# Designing a nanobody against a phenylalanine with acidic neighbours

The most distinctive feature of this target site is a phenylalanine on a helix. A glutamate follows it directly in the sequence, and an aspartate sits two positions further on. Around them lie greasy strand residues and more acidic side chains, so a binder meets both oil and negative charge in a small area.

The target is a DUF3297 family protein from Limnohabitans. The binder is a nanobody, a single antibody domain that usually grips its target with three loops, CDR1, CDR2 and CDR3. Every structure here is a prediction, and every verdict on binding is computed from such predictions, not measured.

Target sequence: MTDTTRPELPDHLSIDPRSPHFVAAIFEHDIGIRFNGKERADVEEYCISEGWIKVPAGKTVDRKGNPLMLKLKGKVEAFYK

Starting nanobody, the first template: QVQLVESGGGLVQPGGSLRLSCAASGFALRYYRNYWVRQAPGKGPEWLSHMSANGKDIKYTDSVKGRFTISRDNAKNTLYLQMNSLKPDDTAVYYCVARYPMRSDLLYWGQGTQVTVSS

Here is the predicted structure of the unmutated complex.
Amino acid sequence: MTDTTRPELPDHLSIDPRSPHFVAAIFEHDIGIRFNGKERADVEEYCISEGWIKVPAGKTVDRKGNPLMLKLKGKVEAFYK
Amino acid sequence: QVQLVESGGGLVQPGGSLRLSCAASGFALRYYRNYWVRQAPGKGPEWLSHMSANGKDIKYTDSVKGRFTISRDNAKNTLYLQMNSLKPDDTAVYYCVARYPMRSDLLYWGQGTQVTVSS
């Protein structure tokens, strides 16, 4: 069921506005992510069907000053808070 | 690159009003949960009010409820705090804070604006 107030959470979502997986309507709501049954507060991108999340690798950055990202494989659930 | 800048603080007499502004750059406030927080000298931070990203869920702490009003202008990318019926106890540095969507461990803080309520 899709709640007419809140759109259905997509299979693939990124917080980066330049990503093709950024969906502005979703981010008008608070979003939670569980990874392998445990809630994570550091998720910047997920894909449920492919079973991964992207999280920052601590304070390490690339040449442009962006955080280096880790891709972690596992069971992903997304939900509205 | 991400920045929050508060303004509108100053010296005001008890019973007076001030409107604080928080201009955001590098990101759009409407995708974040927004907060106003104050810190008085010698005290811990007090989380006064917040607004959900979509603007529909607004909360206030009891000490300011009825006197303070949080609002946001998405076109100007600016968060506001209207403060009425000010008391000496409201004297503090006031900060705006944005919580990142999905990445809820990350908070951006402004530099703060001083509000002084005194005769």

Numbering simply counts along each chain. The phenylalanine is the target's F27, the glutamate E28 and the aspartate D30. The starting nanobody has no reliably predicted position on the target, so its own contacts cannot be read. Each mutant below is compared with the template, meaning the best design so far.

## R30W and P101Y

Q: Would the mutant with R30W in CDR1 and P101Y in CDR3 bind the target weaker than the template, or stronger?

A: Weaker, most likely, by prediction. The mutations replace a positive charge with a bulky aromatic ring, and a compact proline with a tyrosine. Neither residue can be placed dependably against the target before or after the change, so the contacts don't explain the result. The template stays as it was.

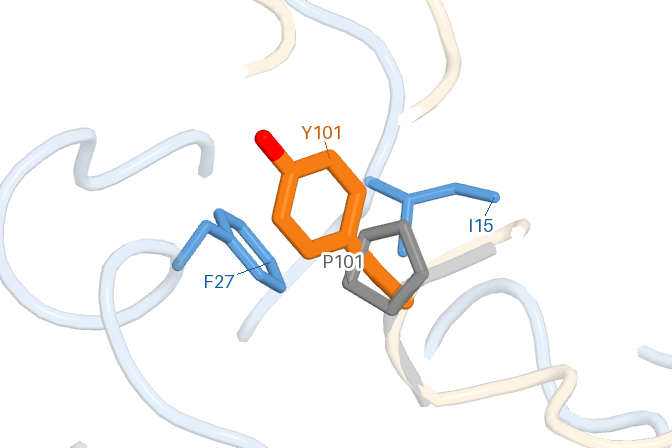
Close-up of P101Y near the target's I15 and F27, with the old side chain in gray, the new one in orange and the target residues in blue. In every panel, a dashed line is a polar contact in that particular model; the discussion ignores those that don't recur across predictions.

## M102T and S104F

Q: Do M102T and S104F, both in CDR3, compromise recognition of the target?

A: Yes, recognition is predicted to be compromised. M102T shortens a flexible, greasy side chain and makes it more polar, while S104F turns a small polar residue into a large aromatic one. Again there is no trustworthy placement for either version, so the cause stays open and neither mutation can be singled out. The template is unchanged.

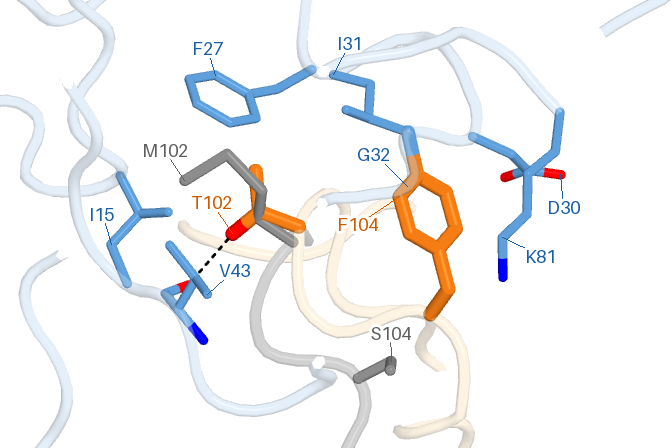
Close-up of M102T and S104F, with the target's I15, F27, D30, I31, G32, V43 and K81 drawn.

## R33H and Y100H

Q: State whether R33H in CDR1 together with Y100H in CDR3 is favourable or unfavourable for binding.

A: Favourable, and by a large predicted margin. This mutant becomes the new template, and its binding position is now predicted with confidence. The binder's H33 hydrogen-bonds to the target's D30 and rests against it, while H100 lies against I15 and F27. Histidine probably suits both places because its ring can touch greasy neighbours and still make polar contacts. The two mutations arrive together, so their shares of the gain are unknown.

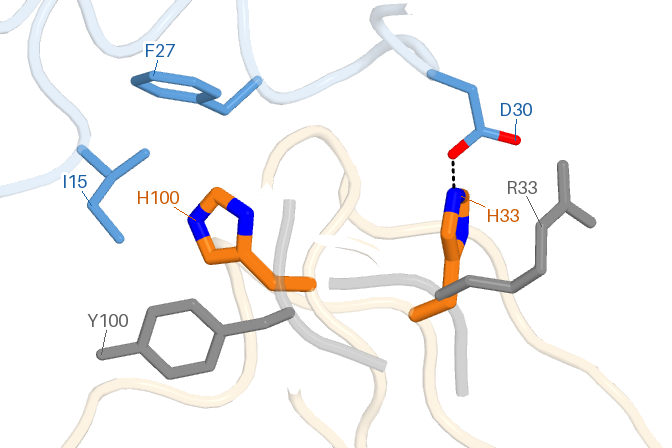
Close-up of R33H and Y100H, with the target's I15, F27 and D30 drawn.

## Y31W

Q: Is binding to the target preserved, improved, or reduced following Y31W in CDR1?

A: Preserved, according to the prediction. In the template, Y31 lies against the target's F22 and A24. W31 keeps both and adds P17, and the backbone of the binder's N54 gains a hydrogen bond to E28. Those extra contacts bring no clear predicted benefit, perhaps because tyrosine already supplies the large aromatic surface this spot needs. The template keeps Y31.

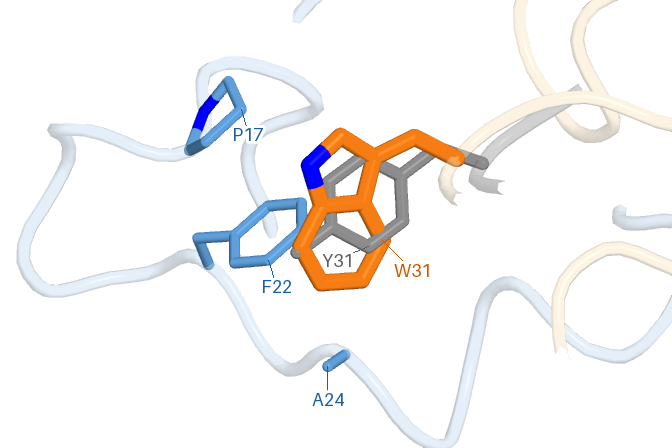
Close-up of Y31W, with the target's P17, F22 and A24 drawn.

## M102V

Q: Tighter or looser binding after M102V in CDR3?

A: Looser, the prediction says. M102 reaches across a broad greasy area of the target: I15, F27, I31, I33 and V43, along with E44 and Y46. V102 keeps only I15, F27 and I31. Nearby, Y31 loses A24 and H100 loses F27. Valine is shorter than methionine, so it likely cannot cover the same surface. With only one mutation in play, the predicted loss belongs to it. M102 stays in the template.

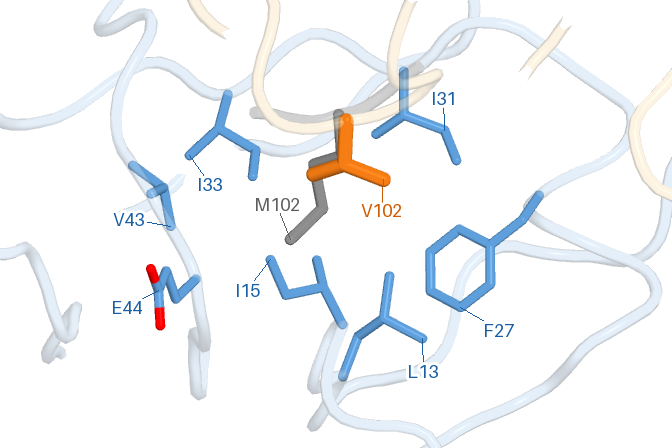
Close-up of M102V, with the target's L13, I15, F27, I31, I33, V43 and E44 drawn.

## H100Y and M102W

Q: Is binding to the target worse or better with H100Y and M102W, two mutations in CDR3?

A: Worse, by a wide predicted margin. The template's H100 touches I15 and F27, and M102 covers the wider greasy area beside them. In the mutant, neither Y100 nor W102 has a dependable position. Two larger aromatic side chains may be too bulky for the space that histidine and methionine share, though the pair cannot be split into separate effects. The template carries on unchanged.

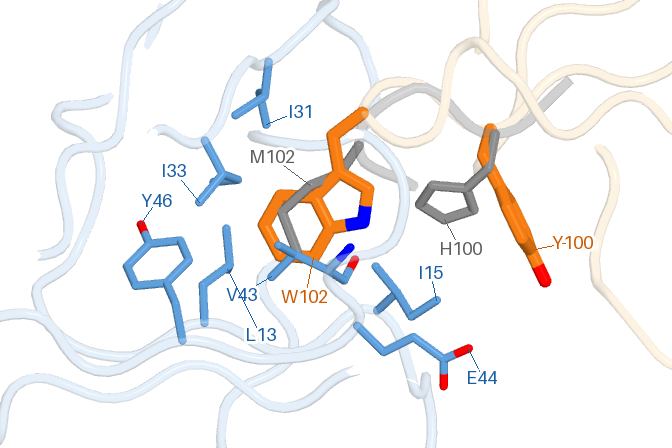
Close-up of M102W and H100Y, with the target's L13, I15, I31, I33, V43, E44 and Y46 drawn.

## Y31F and S104R

Q: Would the mutant with Y31F in CDR1 and S104R in CDR3 bind the target weaker than the template, or stronger?

A: Probably neither; the two are predicted to be roughly equal. F31 keeps F22 and A24 and adds F27. R104 keeps the backbone-to-backbone hydrogen bond with A41 that S104 made, and its side chain adds a salt bridge with E39 and hydrogen bonds to the backbone of I31 and R40. It also sits close to K81, another positive charge, and the binder's R103 loses I15. The new attraction may be offset by that repulsion. Neither mutation is carried forward.

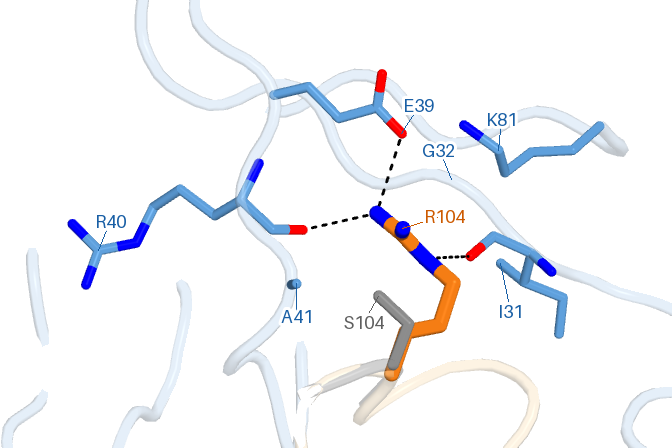
Close-up of S104R, with the target's I31, G32, E39, R40, A41 and K81 drawn.

## Y31W and P101S

Q: Do Y31W in CDR1 and P101S in CDR3 compromise recognition of the target?

A: No, recognition is predicted to improve, and this mutant becomes the new template. W31 now reaches P17 and F27 as well as F22 and A24. P101 already touched F27 and shared a backbone-to-backbone hydrogen bond with I31. S101 keeps both, and its side chain adds a hydrogen bond to the backbone of F27. N54 also gains a backbone-to-backbone hydrogen bond with E28. Y31W alone was neutral, so the gain probably depends on P101S, either by itself or in combination; serine offers a polar group that proline lacks.

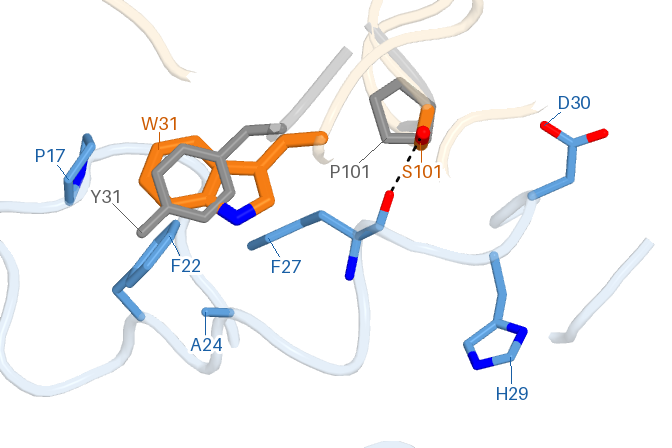
Close-up of Y31W and P101S, with the target's P17, F22, A24, F27, H29 and D30 drawn.

## W31V and R103V

Q: State whether W31V in CDR1 plus R103V in CDR3 is favourable or unfavourable for binding.

A: Unfavourable, with a large predicted loss. The template's W31 spreads over P17, F22, A24 and F27. Its R103 forms a salt bridge with the target's E44 and touches I15, D42, V43 and P56. Neither valine has a reliable position. Valine can offer neither a broad ring nor a positive charge, which may explain the loss, but the two effects cannot be separated. The template remains in place.

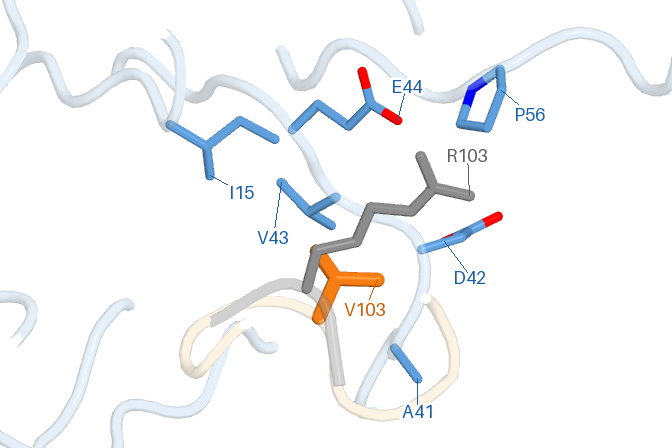
Close-up of R103V, with the target's I15, A41, D42, V43, E44 and P56 drawn.

## R30W and S101F

Q: Is binding to the target preserved, improved, or reduced following R30W in CDR1 and S101F in CDR3?

A: Reduced, and the predicted drop is large. R30 only grazes F27 and E28 in this template, whereas S101 touches F27, hydrogen-bonds to its backbone and pairs backbone to backbone with I31. The mutant has no dependable position for W30 or F101. A phenylalanine side chain cannot replace serine's hydrogen bond and is far bulkier, a likely part of the problem. The mutations were not tested apart here, and the template holds.

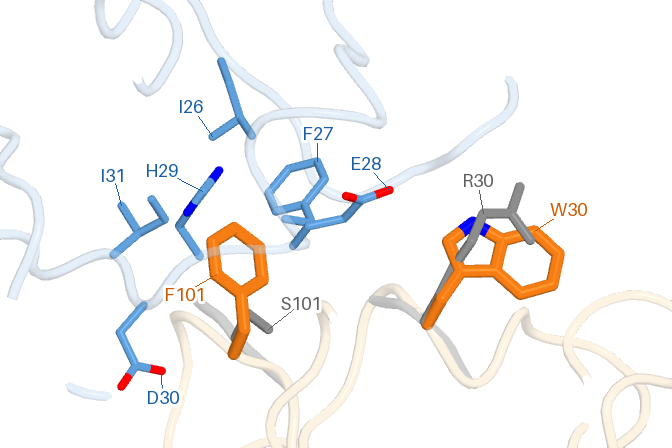
Close-up of S101F and R30W, with the mutant laid onto the earlier design's position and the target's I26, F27, E28, H29, D30 and I31 drawn.

## W31Y and H100K

Q: Tighter or looser binding after W31Y in CDR1 and H100K in CDR3?

A: Looser, by a large predicted margin. Y31 gives up P17 but keeps F22, A24 and F27 and adds E28. K100 still touches I15 and F27, as H100 did. The neighbouring S101 changes more: it loses its contacts with F27 and its backbone pairing with I31, while its side chain finds D30 and the backbone of I31 instead. M102 also gains L13. Lysine's charged, ringless chain may suit the greasy I15 and F27 poorly, but the pairing leaves doubt. The template keeps W31 and H100.

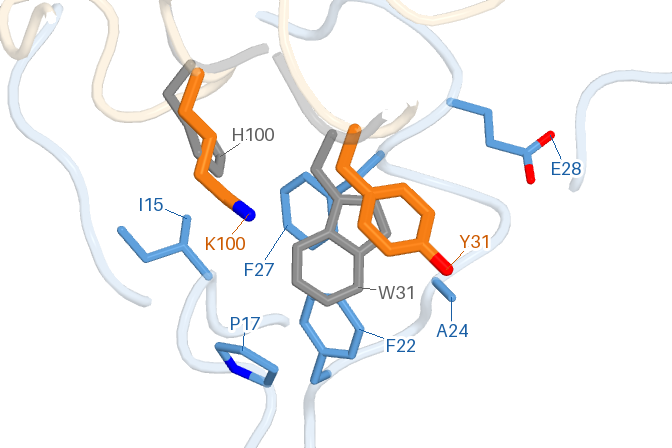
Close-up of W31Y and H100K, with the target's I15, P17, F22, A24, F27 and E28 drawn.

## A53G

Q: Is binding to the target worse or better with A53G in CDR2?

A: Better, by prediction, so this mutant becomes the new template. A53 rests against the target's E28, while G53 makes only a slight contact there. Elsewhere, M102 gains L13. Losing a side chain might ease crowding beside E28, but the contacts alone don't explain the improvement well.

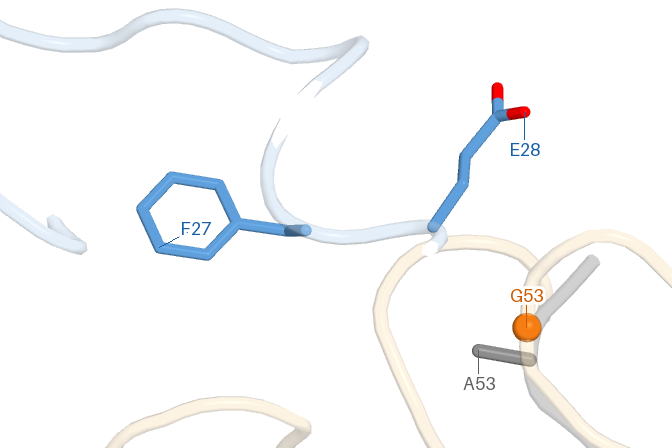
Close-up of A53G, with the target's F27 and E28 drawn.

## H100F

Q: Would the mutant with H100F in CDR3 bind the target weaker than the template, or stronger?

A: Weaker, most likely, and the predicted gap is large. F100 touches the same two target residues as H100, I15 and F27. The visible damage is next door, where S101 loses its contact with F27, its side-chain hydrogen bond to that residue's backbone and its backbone pairing with I31. An aromatic ring alone therefore seems insufficient; histidine's polarity probably matters too. The template keeps H100.

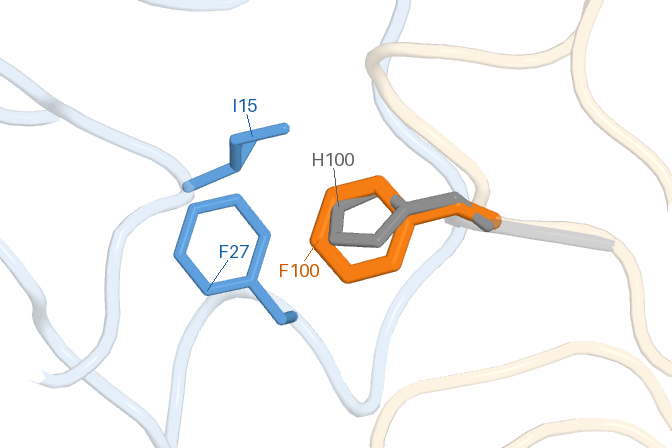
Close-up of H100F, with the target's I15 and F27 drawn.

## W31I

Q: Does W31I in CDR1 compromise recognition of the target?

A: Yes, recognition is predicted to be badly compromised. I31 still touches F22 and F27 but loses P17 and A24, and M102 loses L13. Isoleucine is greasy but smaller than tryptophan and has no aromatic ring, so it likely covers too little of this surface. W31 stays in the template.

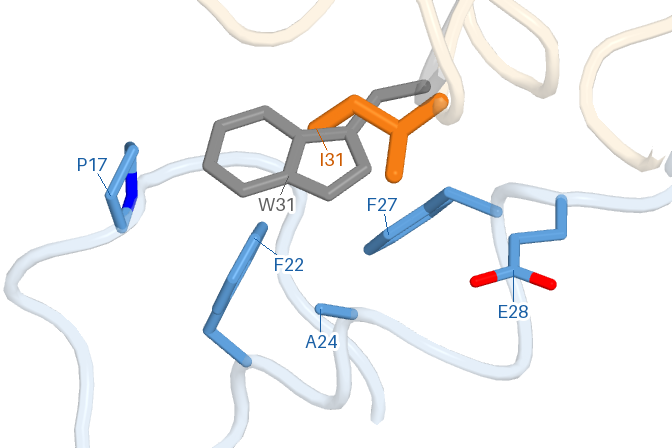
Close-up of W31I, with the target's P17, F22, A24, F27 and E28 drawn.

## Y32P

Q: State whether Y32P in CDR1 is favourable or unfavourable for binding.

A: Unfavourable, with a large predicted loss. Y32 itself does little, only brushing F27, and P32 gains contact with H29 and D30. The cost appears at its neighbour W31, which loses P17, F22 and A24. Proline restricts the backbone, so it may pull the loop out of the shape that W31 needs. The template is kept.

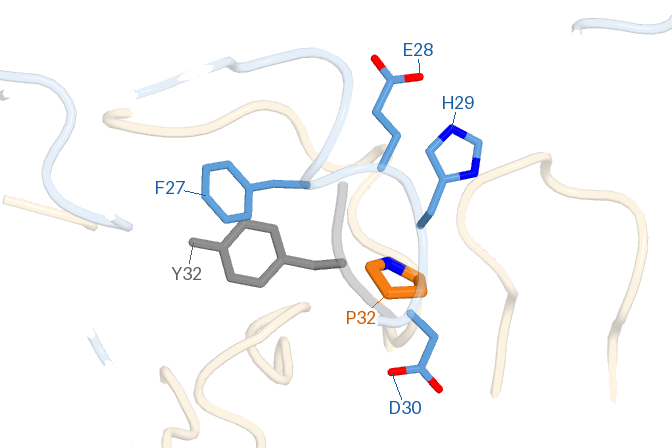
Close-up of Y32P, with the old binder laid onto the new position and the target's F27, E28, H29 and D30 drawn.

## R30F and N54F

Q: Is binding to the target preserved, improved, or reduced following R30F in CDR1 and N54F in CDR2?

A: Reduced, again by a large predicted margin. In the current template, R30 forms a salt bridge with the target's E28, and N54 rests against the same residue while pairing with it backbone to backbone. Neither phenylalanine has a reliable position. Phenylalanine carries no charge to answer E28, a plausible reason for the loss, though the two mutations cannot be judged separately. The template is not replaced.

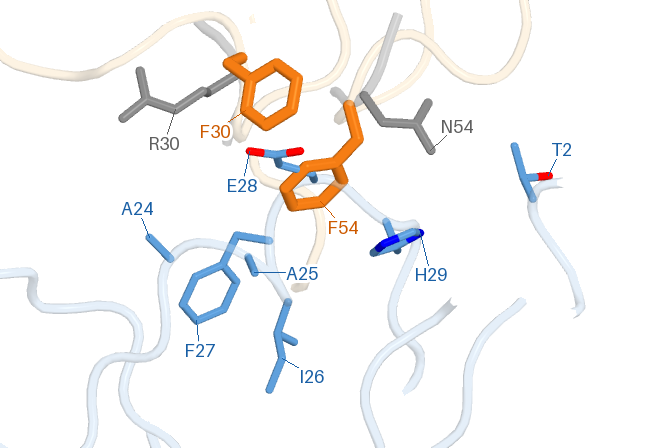
Close-up of N54F and R30F, with the mutant laid onto the earlier design's position and the target's T2, A24, A25, I26, F27, E28 and H29 drawn.

## The final design

The overall best is the template that came out of A53G. It carries Y31W, R33H, A53G, Y100H and P101S, and is predicted to bind far better than the starting nanobody.

Final nanobody: QVQLVESGGGLVQPGGSLRLSCAASGFALRWYHNYWVRQAPGKGPEWLSHMSGNGKDIKYTDSVKGRFTISRDNAKNTLYLQMNSLKPDDTAVYYCVARHSMRSDLLYWGQGTQVTVSS

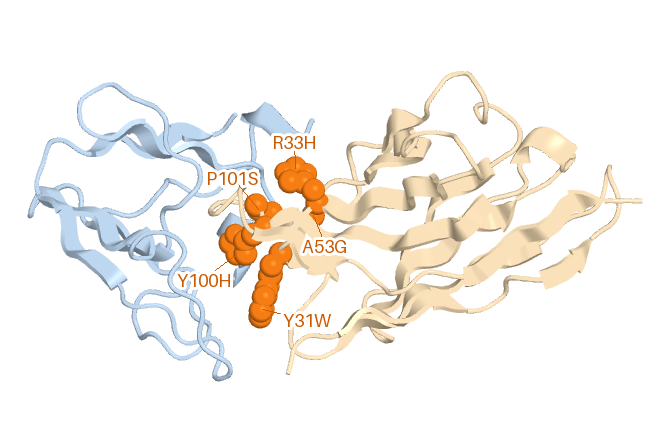
The whole final complex, with the target in pale blue, the binder in pale orange and the side chains that differ from the start as orange spheres.

## What this target wants from a binder

The predictions favor a large aromatic residue at binder position 31, over the target's P17, F22, A24 and F27. Tyrosine and tryptophan were equal when swapped alone, and phenylalanine held up alongside S104R. Isoleucine failed alone, so small aliphatic side chains are best avoided.

At position 100 they favor histidine against I15 and F27. Phenylalanine was much worse alone; tyrosine and lysine also lost, but in pairs. Position 102 wants methionine's long, flexible, greasy chain. Valine was too little, while threonine and tryptophan lost in company. At 101, a small residue fits best, with serine adding a hydrogen bond to F27's backbone; tyrosine and phenylalanine appeared only in losing pairs.

Charge matters around the edge. R30 faces E28, R103 faces E44 and H33 meets D30. Keeping these is sensible, though none was tested alone. The backbones of S104 and D105 both pair with A41, and arginine at 104 was tolerated. Glycine is favored at 53, beside N54, whose backbone pairs with E28. Proline at 32 is one to avoid, since it appears to cost W31 much of its grip.